Scientist: The target is a GyrI-like domain-containing protein from Clostridium.

Target sequence: MYNKSEKKKEWVTNPFSITGQIQLKKVEEFQVVYIRHTGNYTSLAKEYARLMENLFRAAAKQKLLKADENQVLAMYHDNPEFGKEEQFRTSLCITVPKSCTAKEDGILGVMTIEGGLYNFRFFS

Starting nanobody, numbered sequentially along the chain: QVQLQQSGGGLVQAGGSLRLSCAASGRTSDLLGYGWFRQAPGKEREFVGGILKIGGFTTYADSVRGRFTISRDDAKATVYLQMNSLKPEDTAVYYCATGTEYYGLSSEESYDIWGQGTQVTVSS

Modelled complex:
Amino acid sequence: MYNKSEKKKEWVTNPFSITGQIQLKKVEEFQVVYIRHTGNYTSLAKEYARLMENLFRAAAKQKLLKADENQVLAMYHDNPEFGKEEQFRTSLCITVPKSCTAKEDGILGVMTIEGGLYNFRFFS
Amino acid sequence: QVQLQQSGGGLVQAGGSLRLSCAASGRTSDLLGYGWFRQAPGKEREFVGGILKIGGFTTYADSVRGRFTISRDDAKATVYLQMNSLKPEDTAVYYCATGTEYYGLSSEESYDIWGQGTQVTVSS
Repeated sequence: MYNKSEKKKEWVTNPFSITGQIQLKKVEEFQVVYIRHTGNYTSLAKEYARLMENLFRAAAKQKLLKADENQVLAMYHDNPEFGKEEQFRTSLCITVPKSCTAKEDGILGVMTIEGGLYNFRFFS
Repeated sequence: QVQLQQSGGGLVQAGGSLRLSCAASGRTSDLLGYGWFRQAPGKEREFVGGILKIGGFTTYADSVRGRFTISRDDAKATVYLQMNSLKPEDTAVYYCATGTEYYGLSSEESYDIWGQGTQVTVSS
């Protein structure tokens, strides 16, 4: 998946659909739990269902799923104009609710996303 | 406290389509997702497909992948199963289910609230 907004940090709520309205939103600092994929976007697409199932299962095990509070996001860490496709990094993320504490484990990473302006691509 | 009301079943010829509906009522804000299951006479109940509220993630049993589609309408608290290219072996009672825990969309343990069932009959 590639578009001009990948040159700016962009969170995608459905990483394999580019239809949807893009909104620029200012967000405060937040945490995510994630599973990282390294590889080209064709291989990501083939593994997506498996990666997402593992992400949700691990997040549920840590009691992180609060239906009205979580967002599912993808972060593309590499500029597709540079570097080797097989080294592209994509993080599939679930936001951590303020009422929850996330821990790294053998499946999930944890990262803090600094506050700022981000492009969000929304789908229903 | 949550109830599921199913509708939309019936008799259809092979190759035809049906759309099943499952409307949730009561305290629905804590529900994490919905599953569709089916049970043919003399057979064990089997997973058909499911959808998470968080991120809209879906998964399907191999036997229906590409033919059945799950969608939901959050404003109506309703989930749908669109069934296309129906075959006689799709004949079964179809159940929708929901819950507040997640052990995988295909795991019956994720679901503690079940609809009443809707008969689907596919004639050859």

Colleague: All the structures and binding effects here are computed, and none has been measured.

Scientist: Is F57M/Y102W in the binder predicted to be a favourable change?

Colleague: No, strongly unfavourable. In the starting design, our first template, CDR2 Phe57 lies against the target's helical Ala49, Met52, Glu53 and Phe56. CDR3 Tyr102 hydrogen-bonds to target Glu53 and rests on Phe56, Arg57, Ala60 and Leu65. The mutant has no reliable pose, and either replacement could be responsible.

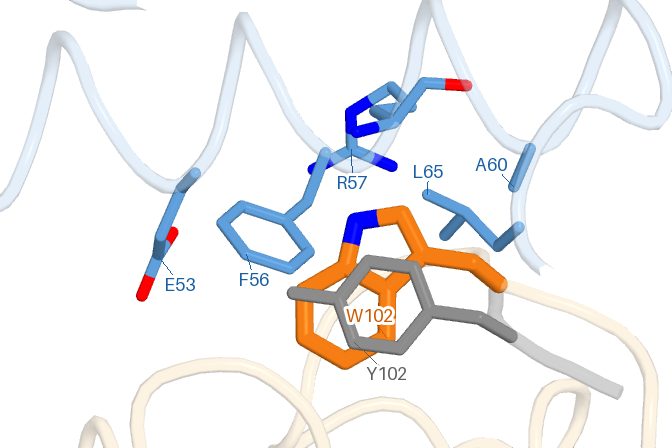
Y102W beside target Glu53, Phe56, Arg57, Ala60 and Leu65, with the old side chain gray, the new one orange and target residues blue. Dashes in these pictures mark polar contacts in a single prediction; some don't hold up in repeat predictions, and the text doesn't count them.

Scientist: Is predicted binding better after L31V/G55F, or not?

Colleague: It's worse. CDR1 Leu31 only grazes target Ala67, as CDR2 Gly55 does target Val72, and the mutant cannot be placed with confidence. Such light contacts explain little, though glycine may allow a loop shape that phenylalanine resists.

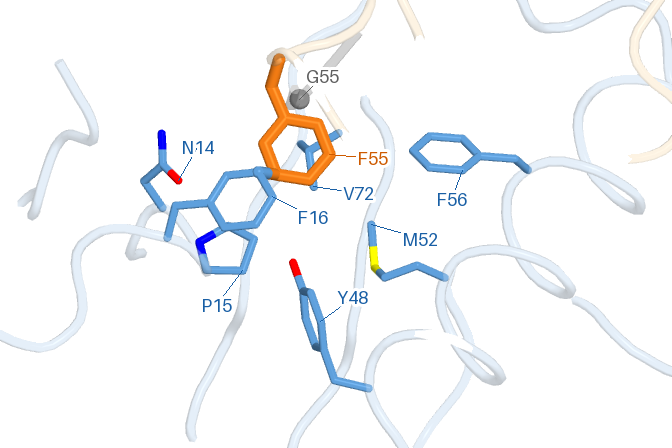
G55F with target residues including Tyr48, Met52, Phe56 and Val72.

Scientist: Does L31K/Y102A tend to improve or spoil modelled binding?

Colleague: It spoils it badly, and no dependable pose emerges. Lysine puts a charge at the edge of the interface, while alanine removes the ring and hydroxyl of binder Tyr102. I suspect the tyrosine matters more, given its broad contact, but the edits aren't separated.

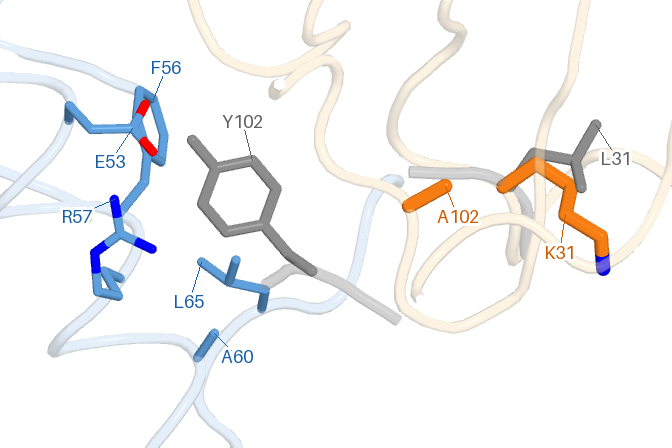
Y102A/L31K laid onto the template's pose, with target Glu53, Phe56, Arg57, Ala60 and Leu65.

Scientist: Is F57W/Y103D expected to be affinity-enhancing or affinity-reducing?

Colleague: Expected to be enhancing, so this becomes the template. Binder Trp57 keeps target Ala49, Met52 and Phe56, leaves Glu53 and reaches Tyr48. In CDR3, Tyr103 offered a backbone hydrogen bond to target Arg57, whereas Asp103 forms a salt bridge with it. Binder Tyr102 also settles against Glu53. Both a broader ring on a largely nonpolar patch and a complementary charge could help.

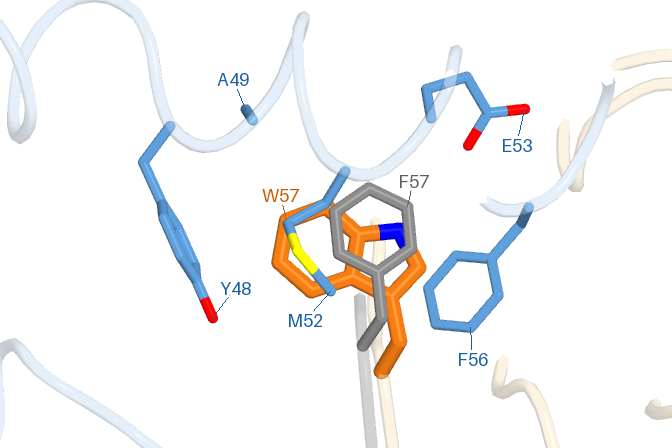
F57W with target Tyr48, Ala49, Met52, Glu53 and Phe56.

Scientist: Will I54V/W57Y/G104H let the binder engage the target more strongly?

Colleague: No, far less strongly in the prediction. CDR2 Ile54 sits against target Phe56, Leu65 and Asn70, and valine here misses Leu65. Binder Tyr57 gives up target Tyr48 and Ala49 while picking up Glu53, which binder Tyr102 stops packing against. CDR3 His104 leans on target Arg57, which glycine only brushed, but that apparently cannot offset the thinner nonpolar contact.

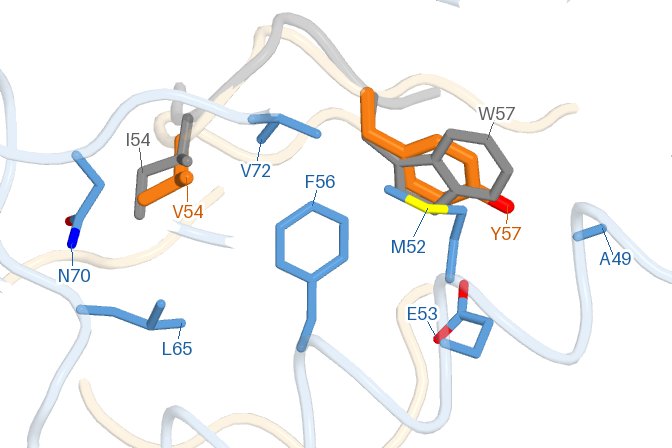
W57Y/I54V with target residues including Ala49, Met52, Phe56, Leu65 and Asn70.

Scientist: Does L31W/G55F gain or lose predicted affinity compared with the template?

Colleague: It loses a great deal. Binder Phe55 does pack against Val72 on a target strand, but Trp31 finds no lasting contact, and Tyr102 loses its packing with target Glu53. Both mutants with G55F fare poorly, although each also changes binder Leu31.

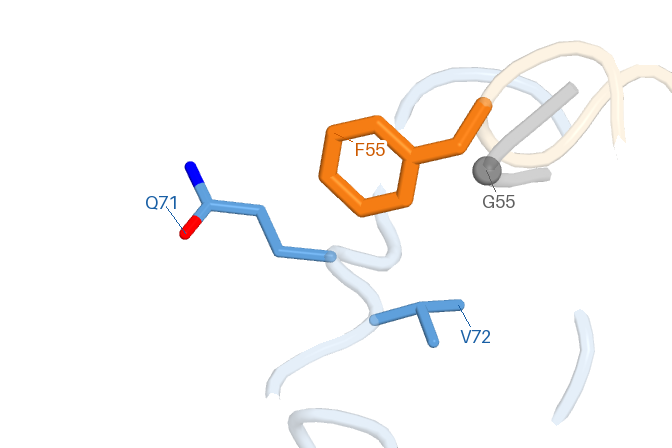
G55F beside target Gln71 and Val72.

Scientist: Would W57F/Y102N be favourable for binding?

Colleague: No, it's predicted to be very unfavourable, with no trustworthy pose. Phenylalanine at binder position 57 was compatible with a pose in the starting design, which points suspicion at Asn102. Asparagine can hydrogen-bond, but it lacks a ring to cover target Phe56, Ala60 and Leu65.

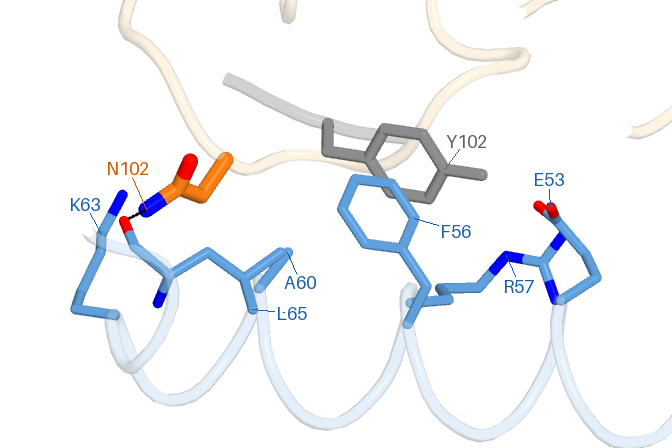
Y102N with target Glu53, Phe56, Arg57, Ala60, Lys63 and Leu65.

Scientist: Is binding better after G56N/S106D?

Colleague: Better, yes, as modelled, and both edits enter the template. CDR3 Ser106 had no stable contact, while Asp106 forms a salt bridge with target Arg57. CDR2 position 56 makes no steady contact as either glycine or asparagine. Extra negative charge near the arginine is the likelier explanation, though it isn't tested alone.

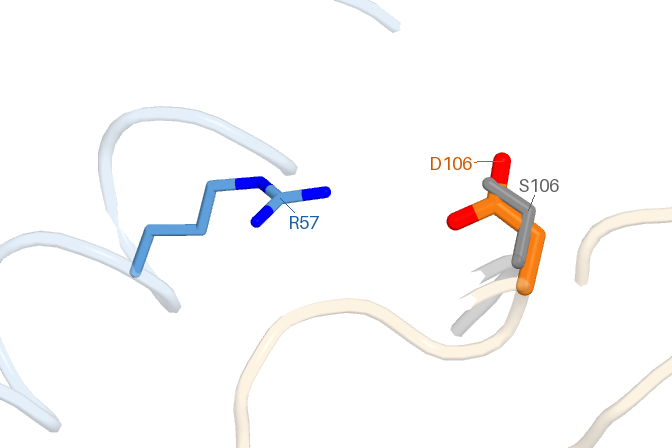
S106D beside target Arg57.

Scientist: Does L32G/Y102N/D106N improve or spoil binding?

Colleague: It's predicted to spoil it severely, leaving the pose uncertain. Glycine strips away CDR1 Leu32's side chain, which rests on the target's loop residues Leu65 and Ala67. Binder Asn102 lacks the aromatic ring, and Asn106 lacks the charge that paired with target Arg57. Any of these losses could matter.

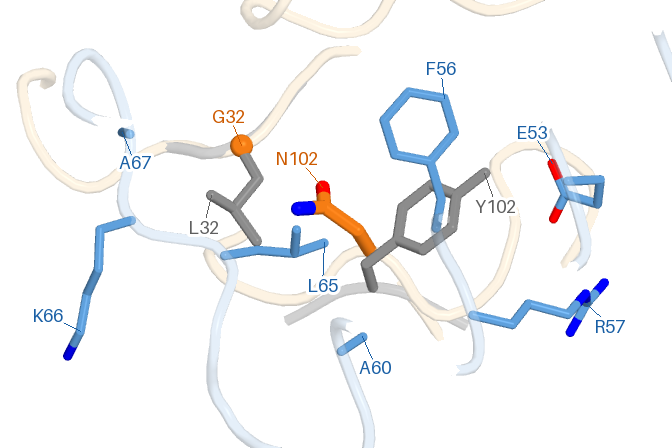
Y102N/L32G laid onto the template's pose, with target residues including Glu53, Phe56, Leu65 and Ala67.

Scientist: Should S29D/I54G/L105I enhance or reduce affinity?

Colleague: It's expected to reduce it sharply. Binder Gly54 only skims target Phe56, Asn70 and Val72 and loses Leu65, probably leaving a gap, while binder Trp57 slips off target Ala49. CDR1 Asp29 still grazes target Ala67 but no longer the like-charged Asp68. CDR3 position 105 goes from brushing target Glu53 to a backbone hydrogen bond with it, which doesn't rescue the mutant.

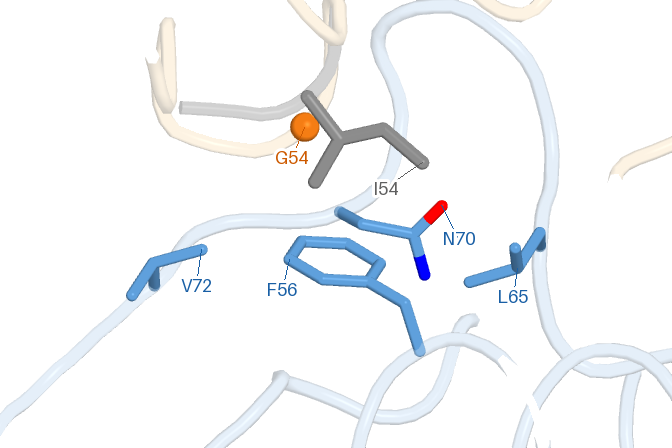
I54G with target Phe56, Leu65, Asn70 and Val72.

Scientist: Will L32R/L52Y/E101D make the binder engage more strongly?

Colleague: No, much less strongly by prediction, and no convincing pose is found. Binder Arg32 brings charge to a nonpolar contact. Tyrosine may crowd the spot where CDR2 Leu52 meets target Phe56, and shortening CDR3 Glu101 could strain its salt bridge with target Lys63. These possibilities can't be told apart.

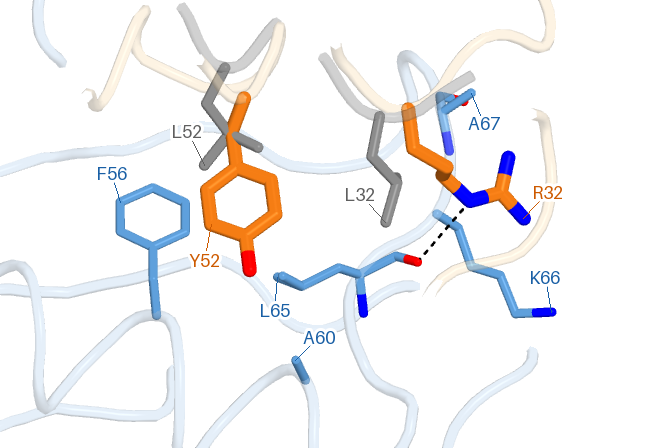
L32R/L52Y with target Phe56, Ala60, Leu65, Lys66 and Ala67.

Scientist: Does W57V/L105G gain or lose affinity?

Colleague: It loses heavily in the model, and its placement is unreliable. Valine is presumably too small to span target Tyr48, Ala49, Met52 and Phe56 as tryptophan does. Binder Leu105 hardly touches target Glu53, but glycine there might loosen CDR3.

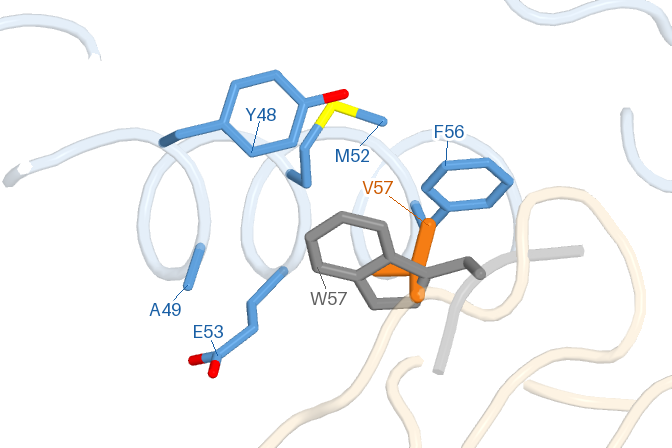
W57V with target Tyr48, Ala49, Met52, Glu53 and Phe56.

Scientist: Is S29G/Y102R a favourable change?

Colleague: No, the prediction is strongly unfavourable, without a credible pose. Binder Ser29 only brushes target Ala67 and Asp68, so I suspect position 102. Arginine could in principle pair with target Glu53, but it would sit near the target's own Arg57 and replace a ring on a nonpolar surface.

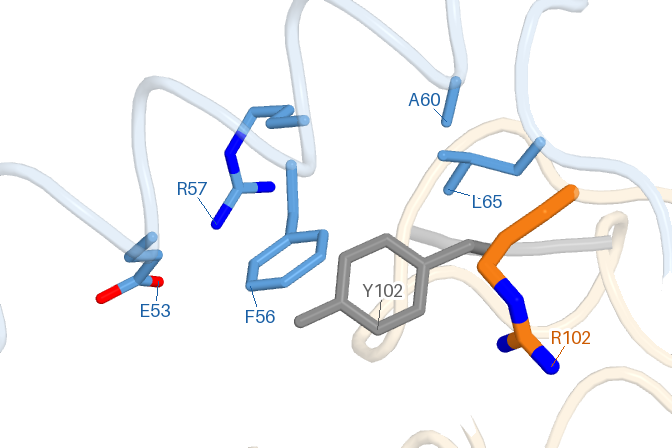
Y102R with target Glu53, Phe56, Arg57, Ala60 and Leu65.

Scientist: Is modelled binding better after W57F/Y102F, or not?

Colleague: It's worse, though a pose survives. Binder Phe57 holds target Ala49, Met52 and Phe56 but loses Tyr48. Binder Phe102 retains target Phe56, Ala60 and Leu65, yet loses Arg57 and all contact with Glu53, including the hydrogen bond. This suggests that a six-membered ring supports the packing and tyrosine's hydroxyl secures the polar side.

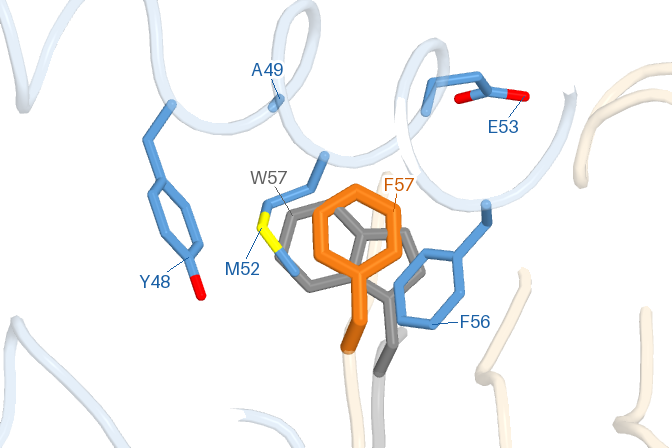
W57F with target Tyr48, Ala49, Met52, Glu53 and Phe56.

Scientist: Does S29R/L32Y tend to improve or spoil binding?

Colleague: It tends to spoil it in the prediction. Binder Arg29 merely grazes target Asp68, forming no salt bridge, and Tyr32 keeps target Leu65 but loses Ala67. Binder Tyr102 also stops packing against target Glu53 and Leu65, and Asp103 loses its salt bridge to target Arg57. Bulkier CDR1 residues may nudge CDR3 out of place.

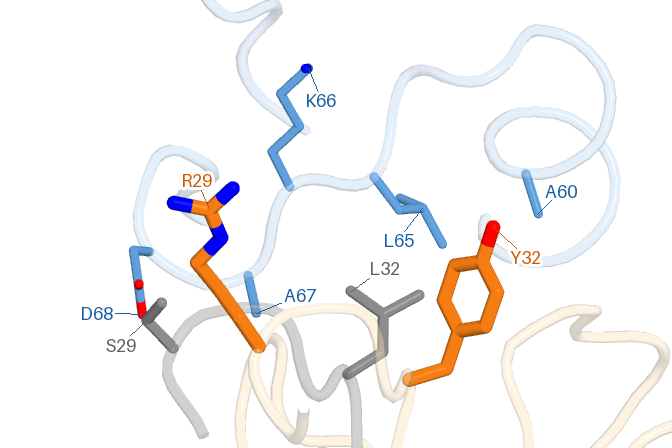
L32Y/S29R with target Ala60, Leu65, Lys66, Ala67 and Asp68.

Scientist: Is G33V/I54V/S107D expected to enhance or reduce affinity?

Colleague: Expected to enhance it, and the template takes all three edits. Binder Val54 keeps isoleucine's contacts with target Phe56, Leu65 and Asn70, so valine can serve here despite its earlier showing in different company. Neither CDR1 position 33 nor CDR3 position 107 makes steady contact before or after. The contacts don't explain the gain.

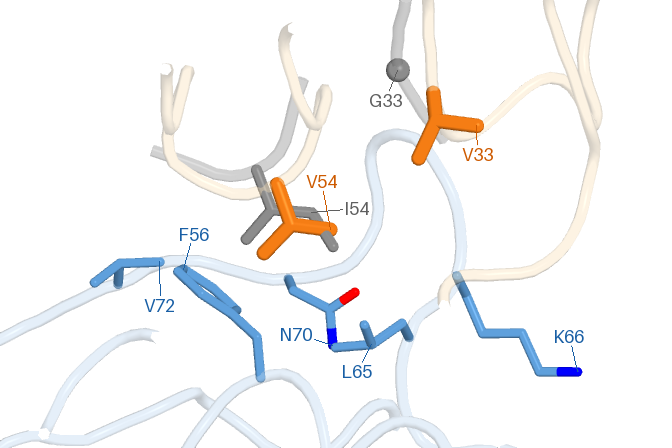
I54V/G33V with target Phe56, Leu65, Lys66, Asn70 and Val72.

Scientist: Will L32I/V54A/G55H let the binder engage more strongly?

Colleague: No, it's predicted to engage far less strongly. Binder Ile32 preserves contact with target Leu65 and Ala67, and His55 packs against target Val72. However, binder Ala54 loses target Leu65 and scarcely reaches Phe56 and Asn70, while Tyr102 loses target Ala60. Like glycine, alanine seems too small for position 54, though His55 may share the blame.

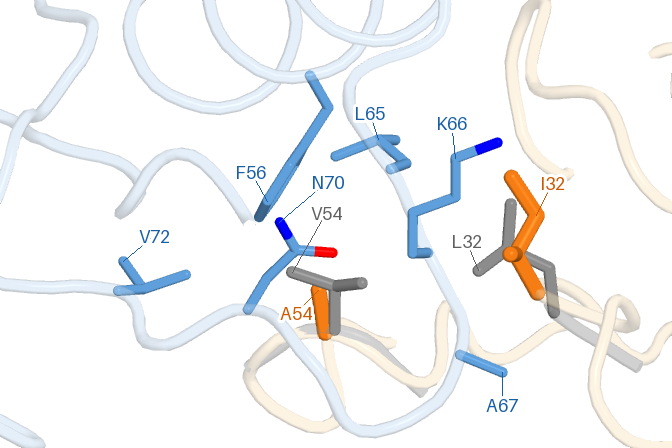
V54A/L32I with target Phe56, Leu65, Lys66, Ala67, Asn70 and Val72.

Scientist: Which design is best overall?

Colleague: The one carrying G33V/I54V/G56N/F57W/Y103D/S106D/S107D. Its predicted binding is far better than at the start, and its modelled interface is confident.

Final sequence: QVQLQQSGGGLVQAGGSLRLSCAASGRTSDLLVYGWFRQAPGKEREFVGGILKVGNWTTYADSVRGRFTISRDDAKATVYLQMNSLKPEDTAVYYCATGTEYDGLDDEESYDIWGQGTQVTVSS

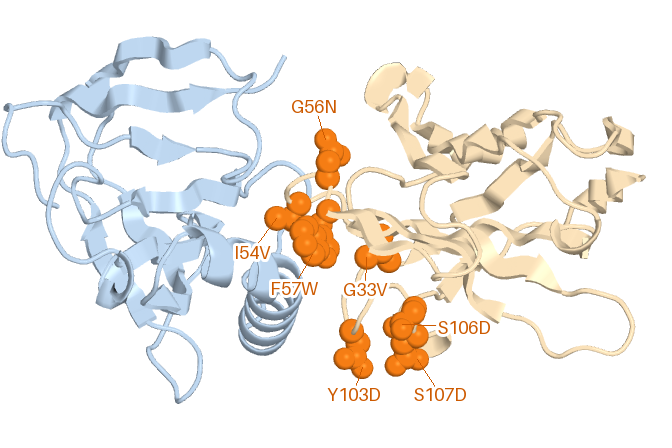
The final complex, with the target pale blue, the binder pale orange and side chains that differ from the start as orange spheres.

Scientist: So what does this target want from a binder?

Colleague: The predictions favour nonpolar packing around target Phe56, flanked by polar contacts to Glu53 and Arg57. Binder Trp57 covers the helical patch out to target Tyr48, and binder Tyr102 combines broad packing with a hydrogen bond to target Glu53. Medium aliphatic side chains suit the rest: binder Leu32 against target Leu65 and Ala67, Leu52 against Phe56, and valine or isoleucine at 54 against Phe56, Leu65 and Asn70.

They also favour acidic CDR3 residues near target Arg57. In the final model, binder Asp103 makes both a salt bridge and a backbone hydrogen bond to it, although Asp106's earlier bridge is no longer evident. Binder framework Asp74 lies near target Asp68, a possible repulsion that remains untested.

They disfavour replacing binder Tyr102, shrinking Trp57, going below valine at 54, or adding bulk at 32 or 55. Because the edits come in groups, those individual preferences remain inferences.